# Reading the interface of a minibinder, mutation by mutation

The starting design is a helical minibinder of 75 residues that lies against the phage ABA sandwich domain-containing protein from Paenibacillus sambharensis. All structures and effects described here are computed predictions, plausible but not verified by measurement.

Target sequence: MEPGRELDALVAEKVLGWKQCSVEGTAKIAYGKPSDFRDHEPRVRIGDYSTDIAAAWEVVEKMRSNDYLLDIGNGSGAGYAAMFYNPNKTIFLIGPYTETAPDTICKAALLVMIKEDAE

Starting binder sequence: MTAKEALEILEKGREKLKEKYKGDEELVRYIREIPLSKMLPDLDREVTDEEVEEKFDKFVDNAIWVVILTDEVLN

Here is the predicted structure of the unmutated complex.
Amino acid sequence: MEPGRELDALVAEKVLGWKQCSVEGTAKIAYGKPSDFRDHEPRVRIGDYSTDIAAAWEVVEKMRSNDYLLDIGNGSGAGYAAMFYNPNKTIFLIGPYTETAPDTICKAALLVMIKEDAE
Amino acid sequence: MTAKEALEILEKGREKLKEKYKGDEELVRYIREIPLSKMLPDLDREVTDEEVEEKFDKFVDNAIWVVILTDEVLN
Repeated sequence: MEPGRELDALVAEKVLGWKQCSVEGTAKIAYGKPSDFRDHEPRVRIGDYSTDIAAAWEVVEKMRSNDYLLDIGNGSGAGYAAMFYNPNKTIFLIGPYTETAPDTICKAALLVMIKEDAE
Repeated sequence: MTAKEALEILEKGREKLKEKYKGDEELVRYIREIPLSKMLPDLDREVTDEEVEEKFDKFVDNAIWVVILTDEVLN
């Protein structure tokens, strides 16, 4: 999966708790409903989490609110790899190597939250 | 034992797993790269044999599940 609006929509839903997330039309417009919106409030634009480092930092802050610490490096020359971890938790994984930091941050957070829901 | 001693045991177990799964490059990558020191950060803390076994089982589980979830979700 490449960084972009489909990954952003998954992140919004699975990490940020947004609802009704979708990527629509040929222009790939990503919309969803933040977790604190009421039923009558409209969907809004999903952030560029996987392509913009400032937006990706919202993902980092969300993971911190779930008690996950971030370790990110540009190791071995294979690209960026992010890890979200906490020694009091059972999930310890390193995300995929990616060319950019926002990409691995989003993917690592997504894997952690999906595994956490499956337990 | 101390967490330092426990980490030495876990690192030996990691080396055995890398050999056991030799040929599965994706799984071996995660076995190699998960930082066991972050699972037991206080080196002077006393840990039981049961905790060491539990940490090792969780380490193995995480390495396998990352491969599964990467294939199912990200690919």

On the binder's second helix, Arg29, Tyr30 and Glu33 meet a target loop around Ile94 and Tyr97. In the binder loop that follows, Lys38 forms a salt bridge with target Asp71, and Pro41 rests on target Pro87. The third helix uses Asn62 to hydrogen-bond to the backbone of target Thr90 and Phe92, then lays Trp65, Leu69, Val73 and Leu74 along a target helix.

## Trial 1

The binder takes two mutations, glutamate 33 to arginine and threonine 70 to tyrosine. Versus the starting design, this variant is probably a far weaker binder.

Binder Glu33 originally hydrogen-bonds to and packs against target Tyr97, while Thr70 only grazes target Leu111. The variant cannot be placed reliably on the target. Either the charge reversal or the added bulk could be responsible, and both are dropped.

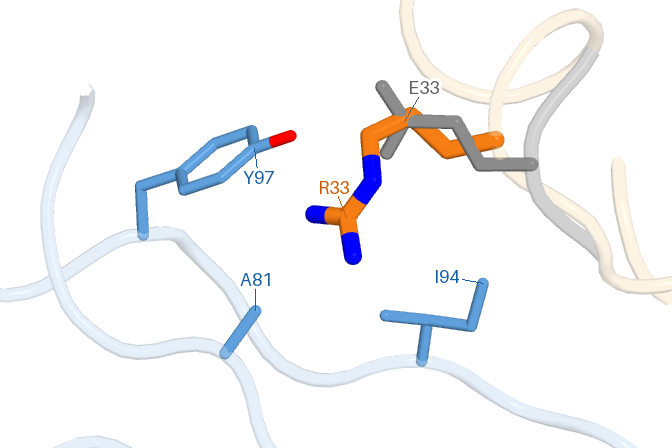
Glutamate 33 to arginine, with the old side chain gray, the new one orange, and target Ala81, Ile94 and Tyr97 blue. These views use one predicted model apiece and draw its polar contacts as dashes; a bond that most other predictions lack is treated as absent in the text.

## Trial 2

With valine 66 changed to isoleucine, the interface is predicted to become neither stronger nor weaker.

This third-helix valine touches target Leu93, and the longer isoleucine also reaches target Ile94. A little more hydrophobic contact apparently adds little here, so valine stays.

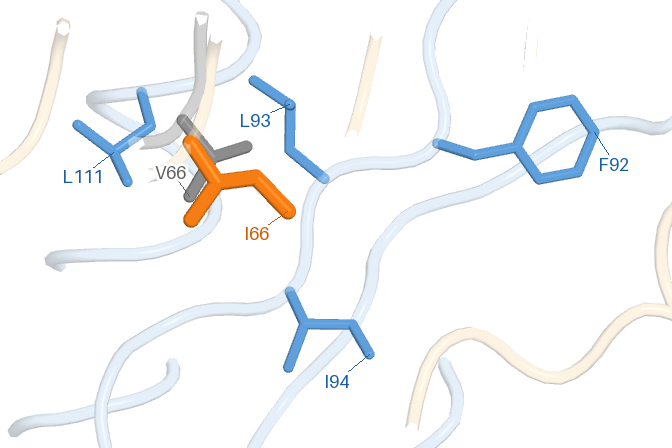
Valine 66 to isoleucine, beside target Phe92, Leu93, Ile94 and Leu111.

## Trial 3

This trial pairs glutamate 33 to isoleucine with lysine 58 to tyrosine. The computed verdict is greatly reduced binding.

Isoleucine cannot reproduce the glutamate's hydrogen bond to target Tyr97, and tyrosine puts a rigid ring where a flexible lysine lies against target Thr90. No dependable bound arrangement emerges to separate their effects. Neither mutation is kept.

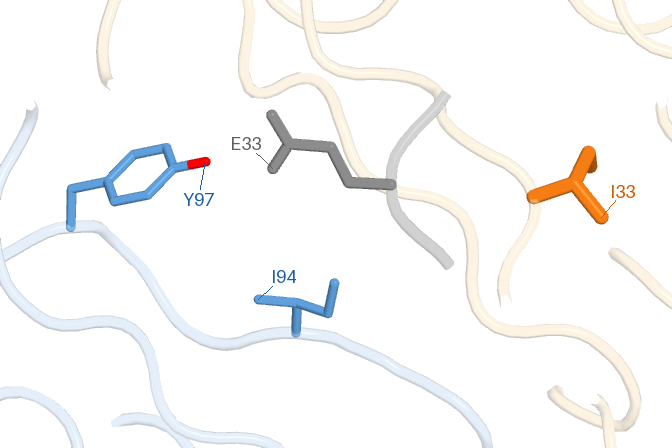
Glutamate 33 to isoleucine, with the variant overlaid on the earlier pose near target Ile94 and Tyr97.

## Trial 4

Changing proline 41 to leucine likely makes the binder looser than the starting design.

The proline's contact with target Pro87 disappears, and leucine finds no lasting partner. Binder Lys55 also loses its hydrogen bond to that target residue's backbone, and binder Asp61 its salt bridge with target Lys115. Proline restricts backbone motion, so it may hold this loop in a useful shape. It is retained.

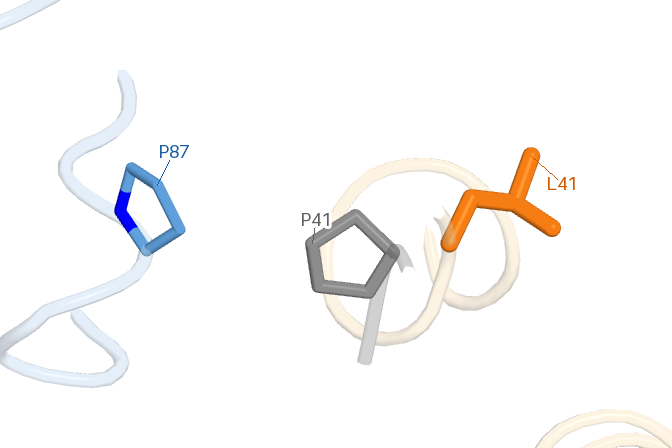
Proline 41 to leucine, next to target Pro87.

## Trial 5

Here the binder carries isoleucine 64 to phenylalanine, and it is predicted to outperform the starting design in binding the target.

Neither side chain at this third-helix position makes steady contact with the target, and binder Val73 loses its contact with target Leu110. The contacts do not explain the gain, though the ring might improve the binder's own packing. This variant becomes the best design so far.

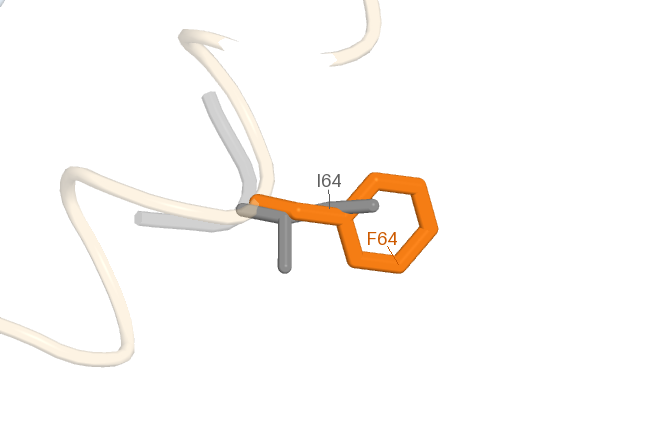
Isoleucine 64 to phenylalanine, with no target residue near enough to draw.

## Trial 6

With glutamate 33 changed to valine, the target is expected to be engaged far worse than by the best design so far.

Valine is short and nonpolar, with no side-chain group to hydrogen-bond to target Tyr97, and the variant has no trustworthy placement. Because this mutation comes alone, it identifies position 33 as sensitive in its own right. Glutamate stays.

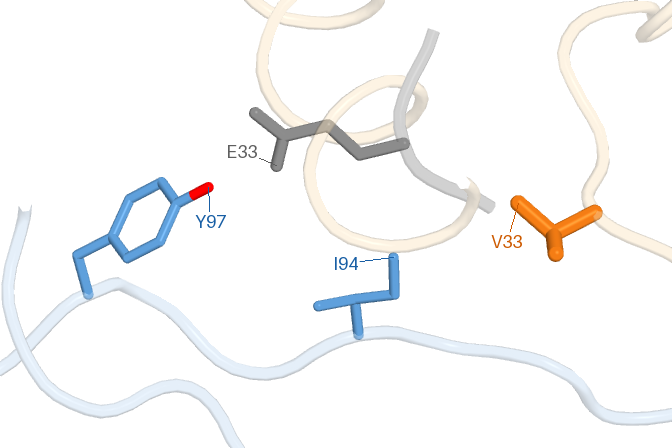
Glutamate 33 to valine, with the variant overlaid on the earlier pose beside target Ile94 and Tyr97.

## Trial 7

Versus the best design so far, the valine 52 to alanine variant is probably the weaker binder.

Neither residue holds a contact with the target, yet binder Glu33, Lys38 and Pro41 lose packing against target Tyr97, Asp71 and Pro87, respectively. Trimming this third-helix side chain may remove internal support for the binding surface. The mutation is discarded.

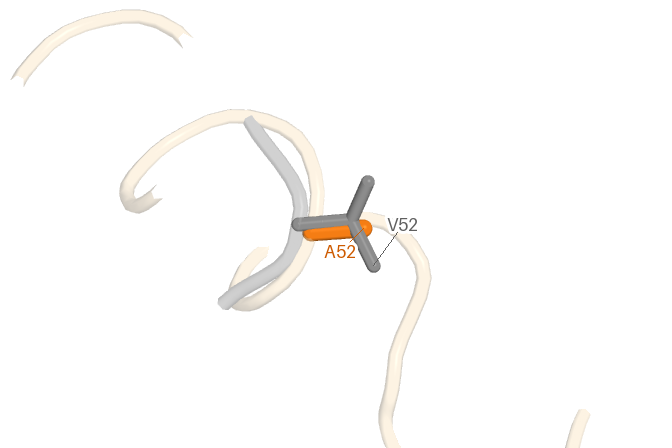
Valine 52 to alanine, with no target residue close enough to show.

## Trial 8

With lysine 12 changed to glutamate, the modelled interface becomes neither stronger nor weaker.

This position is on the first helix, where neither side chain has a steady target partner, which probably explains why reversing the charge is tolerated. The best design so far is unchanged.

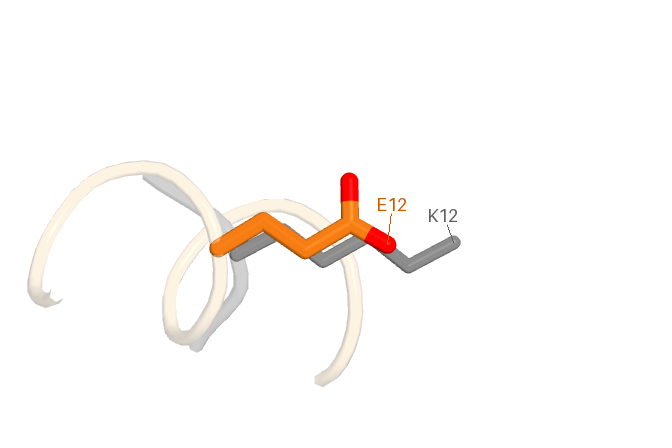
Lysine 12 to glutamate, with no target residue within drawing range.

## Trial 9

The predicted verdict on lysine 38 to methionine is sharply reduced binding.

The lysine lies against target Met83 and Tyr85 while pairing its positive charge with target Asp71. Methionine touches target Tyr85 and Phe92 but cannot form the salt bridge, and nearby binder residues lose packing too. Hydrophobic contact seems a poor substitute for the charge pair, so lysine remains.

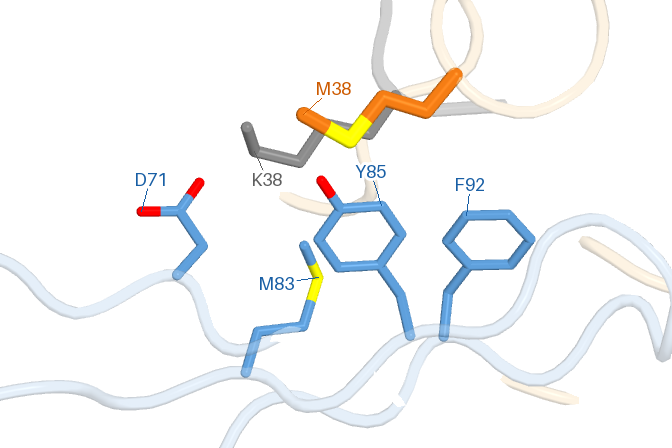
Lysine 38 to methionine, among target Asp71, Met83, Tyr85 and Phe92.

## Trial 10

Changing glutamate 33 to isoleucine, now alone, likely makes the binder much looser than the best design so far.

Isoleucine settles against target Ile94, giving up both the hydrogen bond and the packing with target Tyr97. Binder Pro41 and Lys55 also let go of target Pro87. The new nonpolar contact apparently cannot repay these losses, and the mutation is dropped.

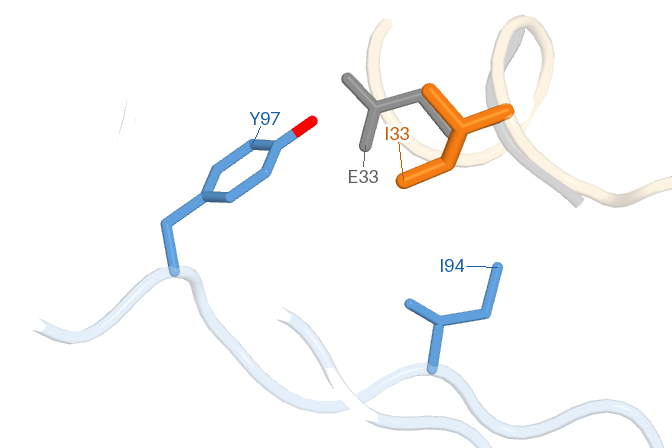
Glutamate 33 to isoleucine, near target Ile94 and Tyr97.

## Trial 11

This variant carries proline 35 to aspartate and leucine 74 to phenylalanine, and its predicted binding falls far short of the best design so far.

Binder Pro35 rests on target Met83, whereas aspartate makes no lasting contact. Phe74 preserves the backbone hydrogen bond with target Met1 and packs against target Lys107, Leu110 and Leu111. Putting a charge at a nonpolar loop contact looks the likelier problem, but this pair alone cannot establish that. Neither mutation is carried forward.

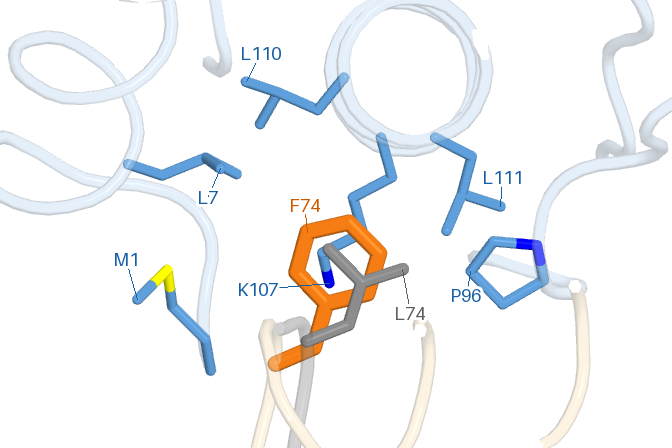
Leucine 74 to phenylalanine, among target Met1, Pro96, Lys107, Leu110 and Leu111.

## Trial 12

With glutamate 33 changed to tryptophan, the target is predicted to be engaged much worse than by the best design so far.

The large ring touches target Ile94 and Tyr97 but makes no hydrogen bond, and binder Tyr30 and Ile34 lose their hold on target Ile94. Together with valine and isoleucine, this suggests that the site needs glutamate's polar interaction more than extra surface. Glutamate is kept.

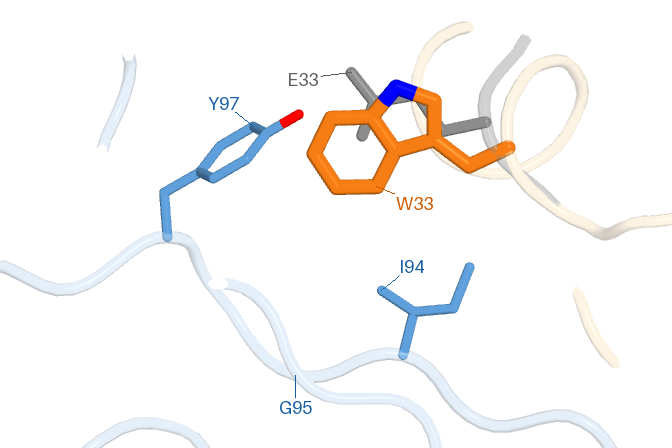
Glutamate 33 to tryptophan, beside target Ile94, Gly95 and Tyr97.

## Trial 13

Versus the best design so far, the threonine 70 to tryptophan variant is probably a much weaker binder.

Where threonine only brushes target Leu111, tryptophan presses against target Pro96, Lys107 and Leu111. Farther away, binder Pro41 and Lys55 lose target Pro87, and binder Asn62 loses its packing with target Ile91. Bulk near one end of the third helix may disturb how the rest sits, so threonine stays.

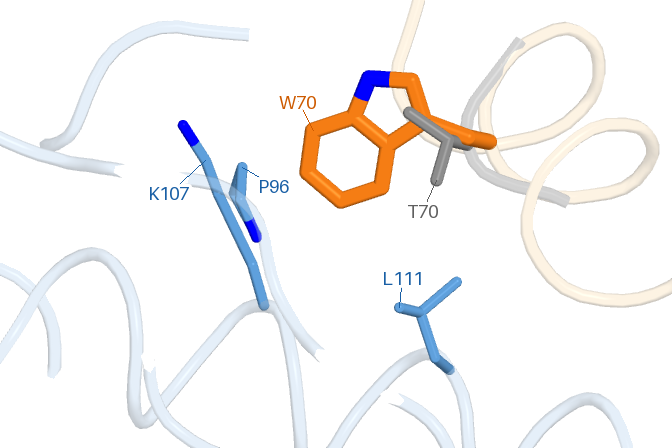
Threonine 70 to tryptophan, with target Pro96, Lys107 and Leu111.

## Trial 14

Under two mutations, lysine 12 to glutamate and valine 66 to asparagine, the interface is predicted to become far stronger.

Binder Asn66 keeps the valine's contact with target Leu93 and adds a hydrogen bond to the backbone of target Ile94. The gain comes despite binder Lys38 losing target Met83 and binder Lys55 losing its bond to target Pro87.

Binder Glu12 still has no steady target contact and made little difference alone in trial 8, so asparagine is the likely cause. Its small amide seems well suited to the loop's exposed backbone. Both mutations join Phe64 in the best design so far.

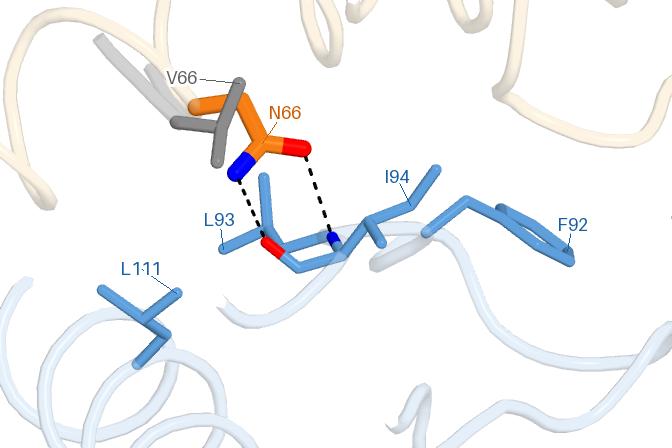
Valine 66 to asparagine, beside target Phe92, Leu93, Ile94 and Leu111.

## Trial 15

The computed verdict on threonine 70 to asparagine together with leucine 74 to arginine is greatly reduced binding.

Binder Asn70 gains a hydrogen bond to the backbone of target Met1. Arg74 only skims that residue, losing the leucine's backbone bond to it and its packing against target Pro96, Lys107 and Leu111. The binder shifts, and its Arg29 and Tyr30 lose their contacts with the target loop. Loss of a hydrophobic anchor is a plausible cause, though neither mutation is isolated. Both are rejected.

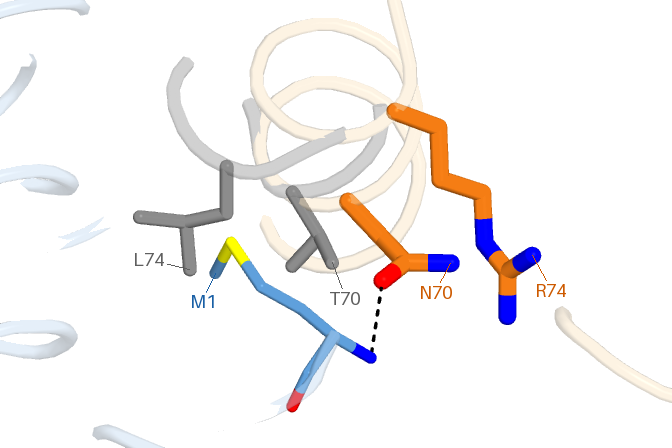
Leucine 74 to arginine and threonine 70 to asparagine near target Met1, with the old binder overlaid on the new pose.

## Trial 16

Changing asparagine 62 to isoleucine and asparagine 66 to lysine likely makes the binder far looser than the best design so far.

These two asparagines hydrogen-bond to the backbone of target Thr90, Phe92 and Ile94. Isoleucine has no polar side-chain group, and lysine is longer and charged, so the pair probably disrupts that arrangement. With no reliable placement of the variant, its contacts are unknown. Both asparagines stay.

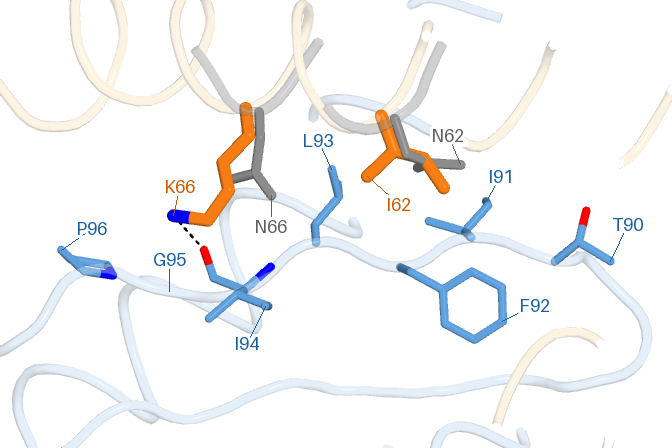
Asparagine 62 to isoleucine and asparagine 66 to lysine, along target Thr90 through Pro96.

## Trial 17

Here the binder carries tyrosine 30 to tryptophan and asparagine 66 to tryptophan, and in predicted binding it greatly underperforms the best design so far.

Binder Trp30 still touches target Ile94, and Trp66 keeps both the contact with target Leu93 and the hydrogen bond to the target backbone. Some third-helix contacts are gained, while binder Arg29 loses its bond to the backbone of target Gly95. These changes do not readily explain so large a drop, although crowding by either ring is possible. Neither is kept.

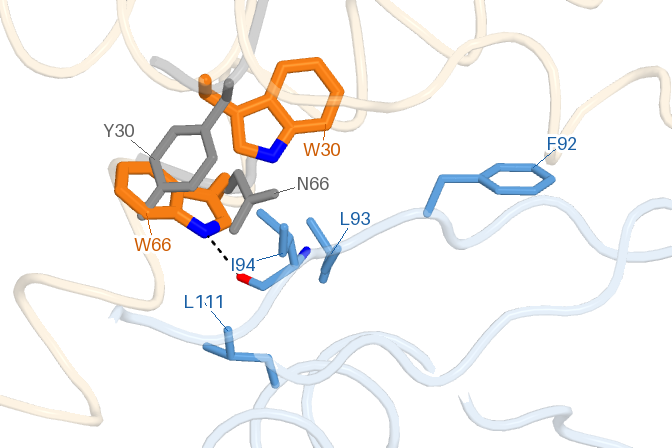
Asparagine 66 to tryptophan and tyrosine 30 to tryptophan, around target Phe92, Leu93, Ile94 and Leu111.

## Trial 18

With leucine 74 changed to phenylalanine alone, the target is expected to be engaged about as well as by the best design so far.

The backbone bond to target Met1 and the packing against target Lys107 and Leu111 persist. The ring trades contact with target Pro96 for target Met1 and Leu110. This tolerance points toward binder Asp35 as the problem in trial 11, although the surrounding design differs. Leucine is retained.

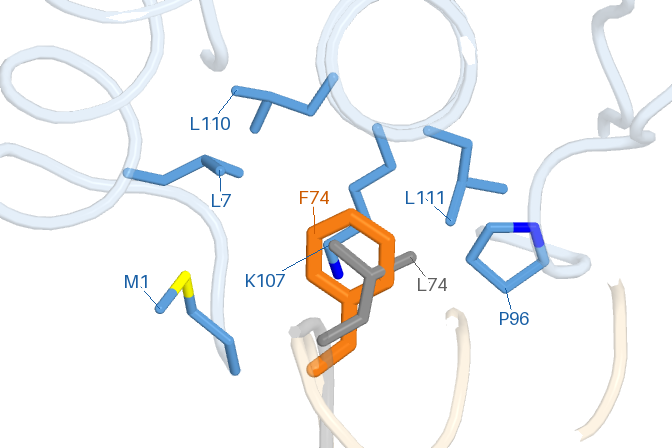
Leucine 74 to phenylalanine, surrounded by target Met1, Leu7, Pro96, Lys107, Leu110 and Leu111.

## Trial 19

Versus the best design so far, the variant combining glutamate 33 to asparagine and asparagine 62 to valine is probably the weaker binder.

The shorter Asn33 hardly reaches target Tyr97. Val62 touches target Thr90 and Phe92, but its side chain cannot hydrogen-bond to their backbone. Binder Lys38 also loses its salt bridge with target Asp71. New packing around target Phe92 apparently fails to compensate, though the loss cannot be assigned to either mutation alone. Both are dropped.

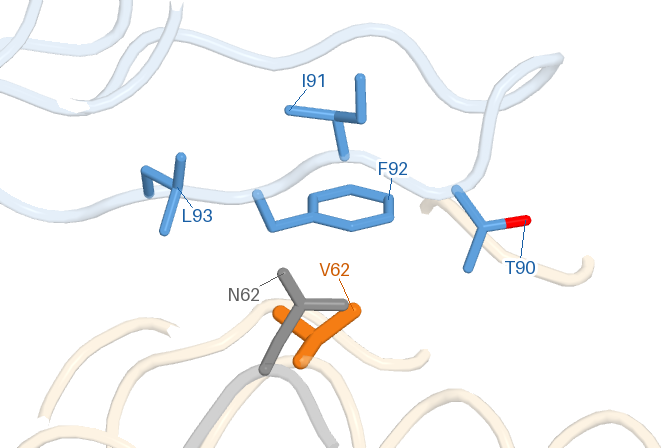
Asparagine 62 to valine, beside target Thr90, Ile91, Phe92 and Leu93.

## What this target wants from a binder

The best design overall comes from trial 14 and carries lysine 12 to glutamate, isoleucine 64 to phenylalanine and valine 66 to asparagine. It is predicted to bind far better than the starting design, with a confidently modelled interface.

Final binder sequence: MTAKEALEILEEGREKLKEKYKGDEELVRYIREIPLSKMLPDLDREVTDEEVEEKFDKFVDNAFWNVILTDEVLN

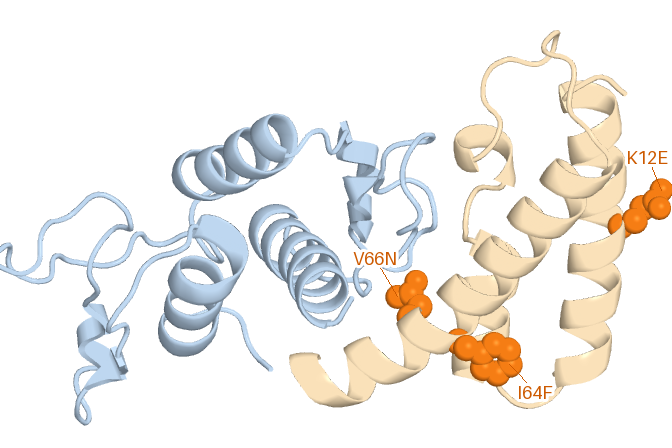
The whole final complex, with the target pale blue, the binder pale orange, and side chains that differ from the start as orange spheres.

The predictions favor a binder that hydrogen-bonds to the backbone of the target loop from Thr90 to Gly95. Compact asparagines at binder positions 62 and 66 serve this purpose, joined by Arg29. They also favor two charged side chains, glutamate at position 33 to bond with target Tyr97 and lysine at 38 to pair with target Asp71.

Around these polar contacts, the favored binder keeps its loop prolines at 35 and 41 and a hydrophobic residue at 74, either leucine or phenylalanine, against target Lys107 and Leu111. Valine at 52 and phenylalanine at 64 are preferred even without steady target contacts, perhaps because they support the binder's fold.

The predictions argue against replacing the polar partners with hydrophobic side chains or placing a bulky ring at position 70. Less certainly, since those mutations came in pairs, they disfavor charges at 35 and 74. On this target, added packing tends not to improve predicted binding when it costs an existing hydrogen bond or salt bridge.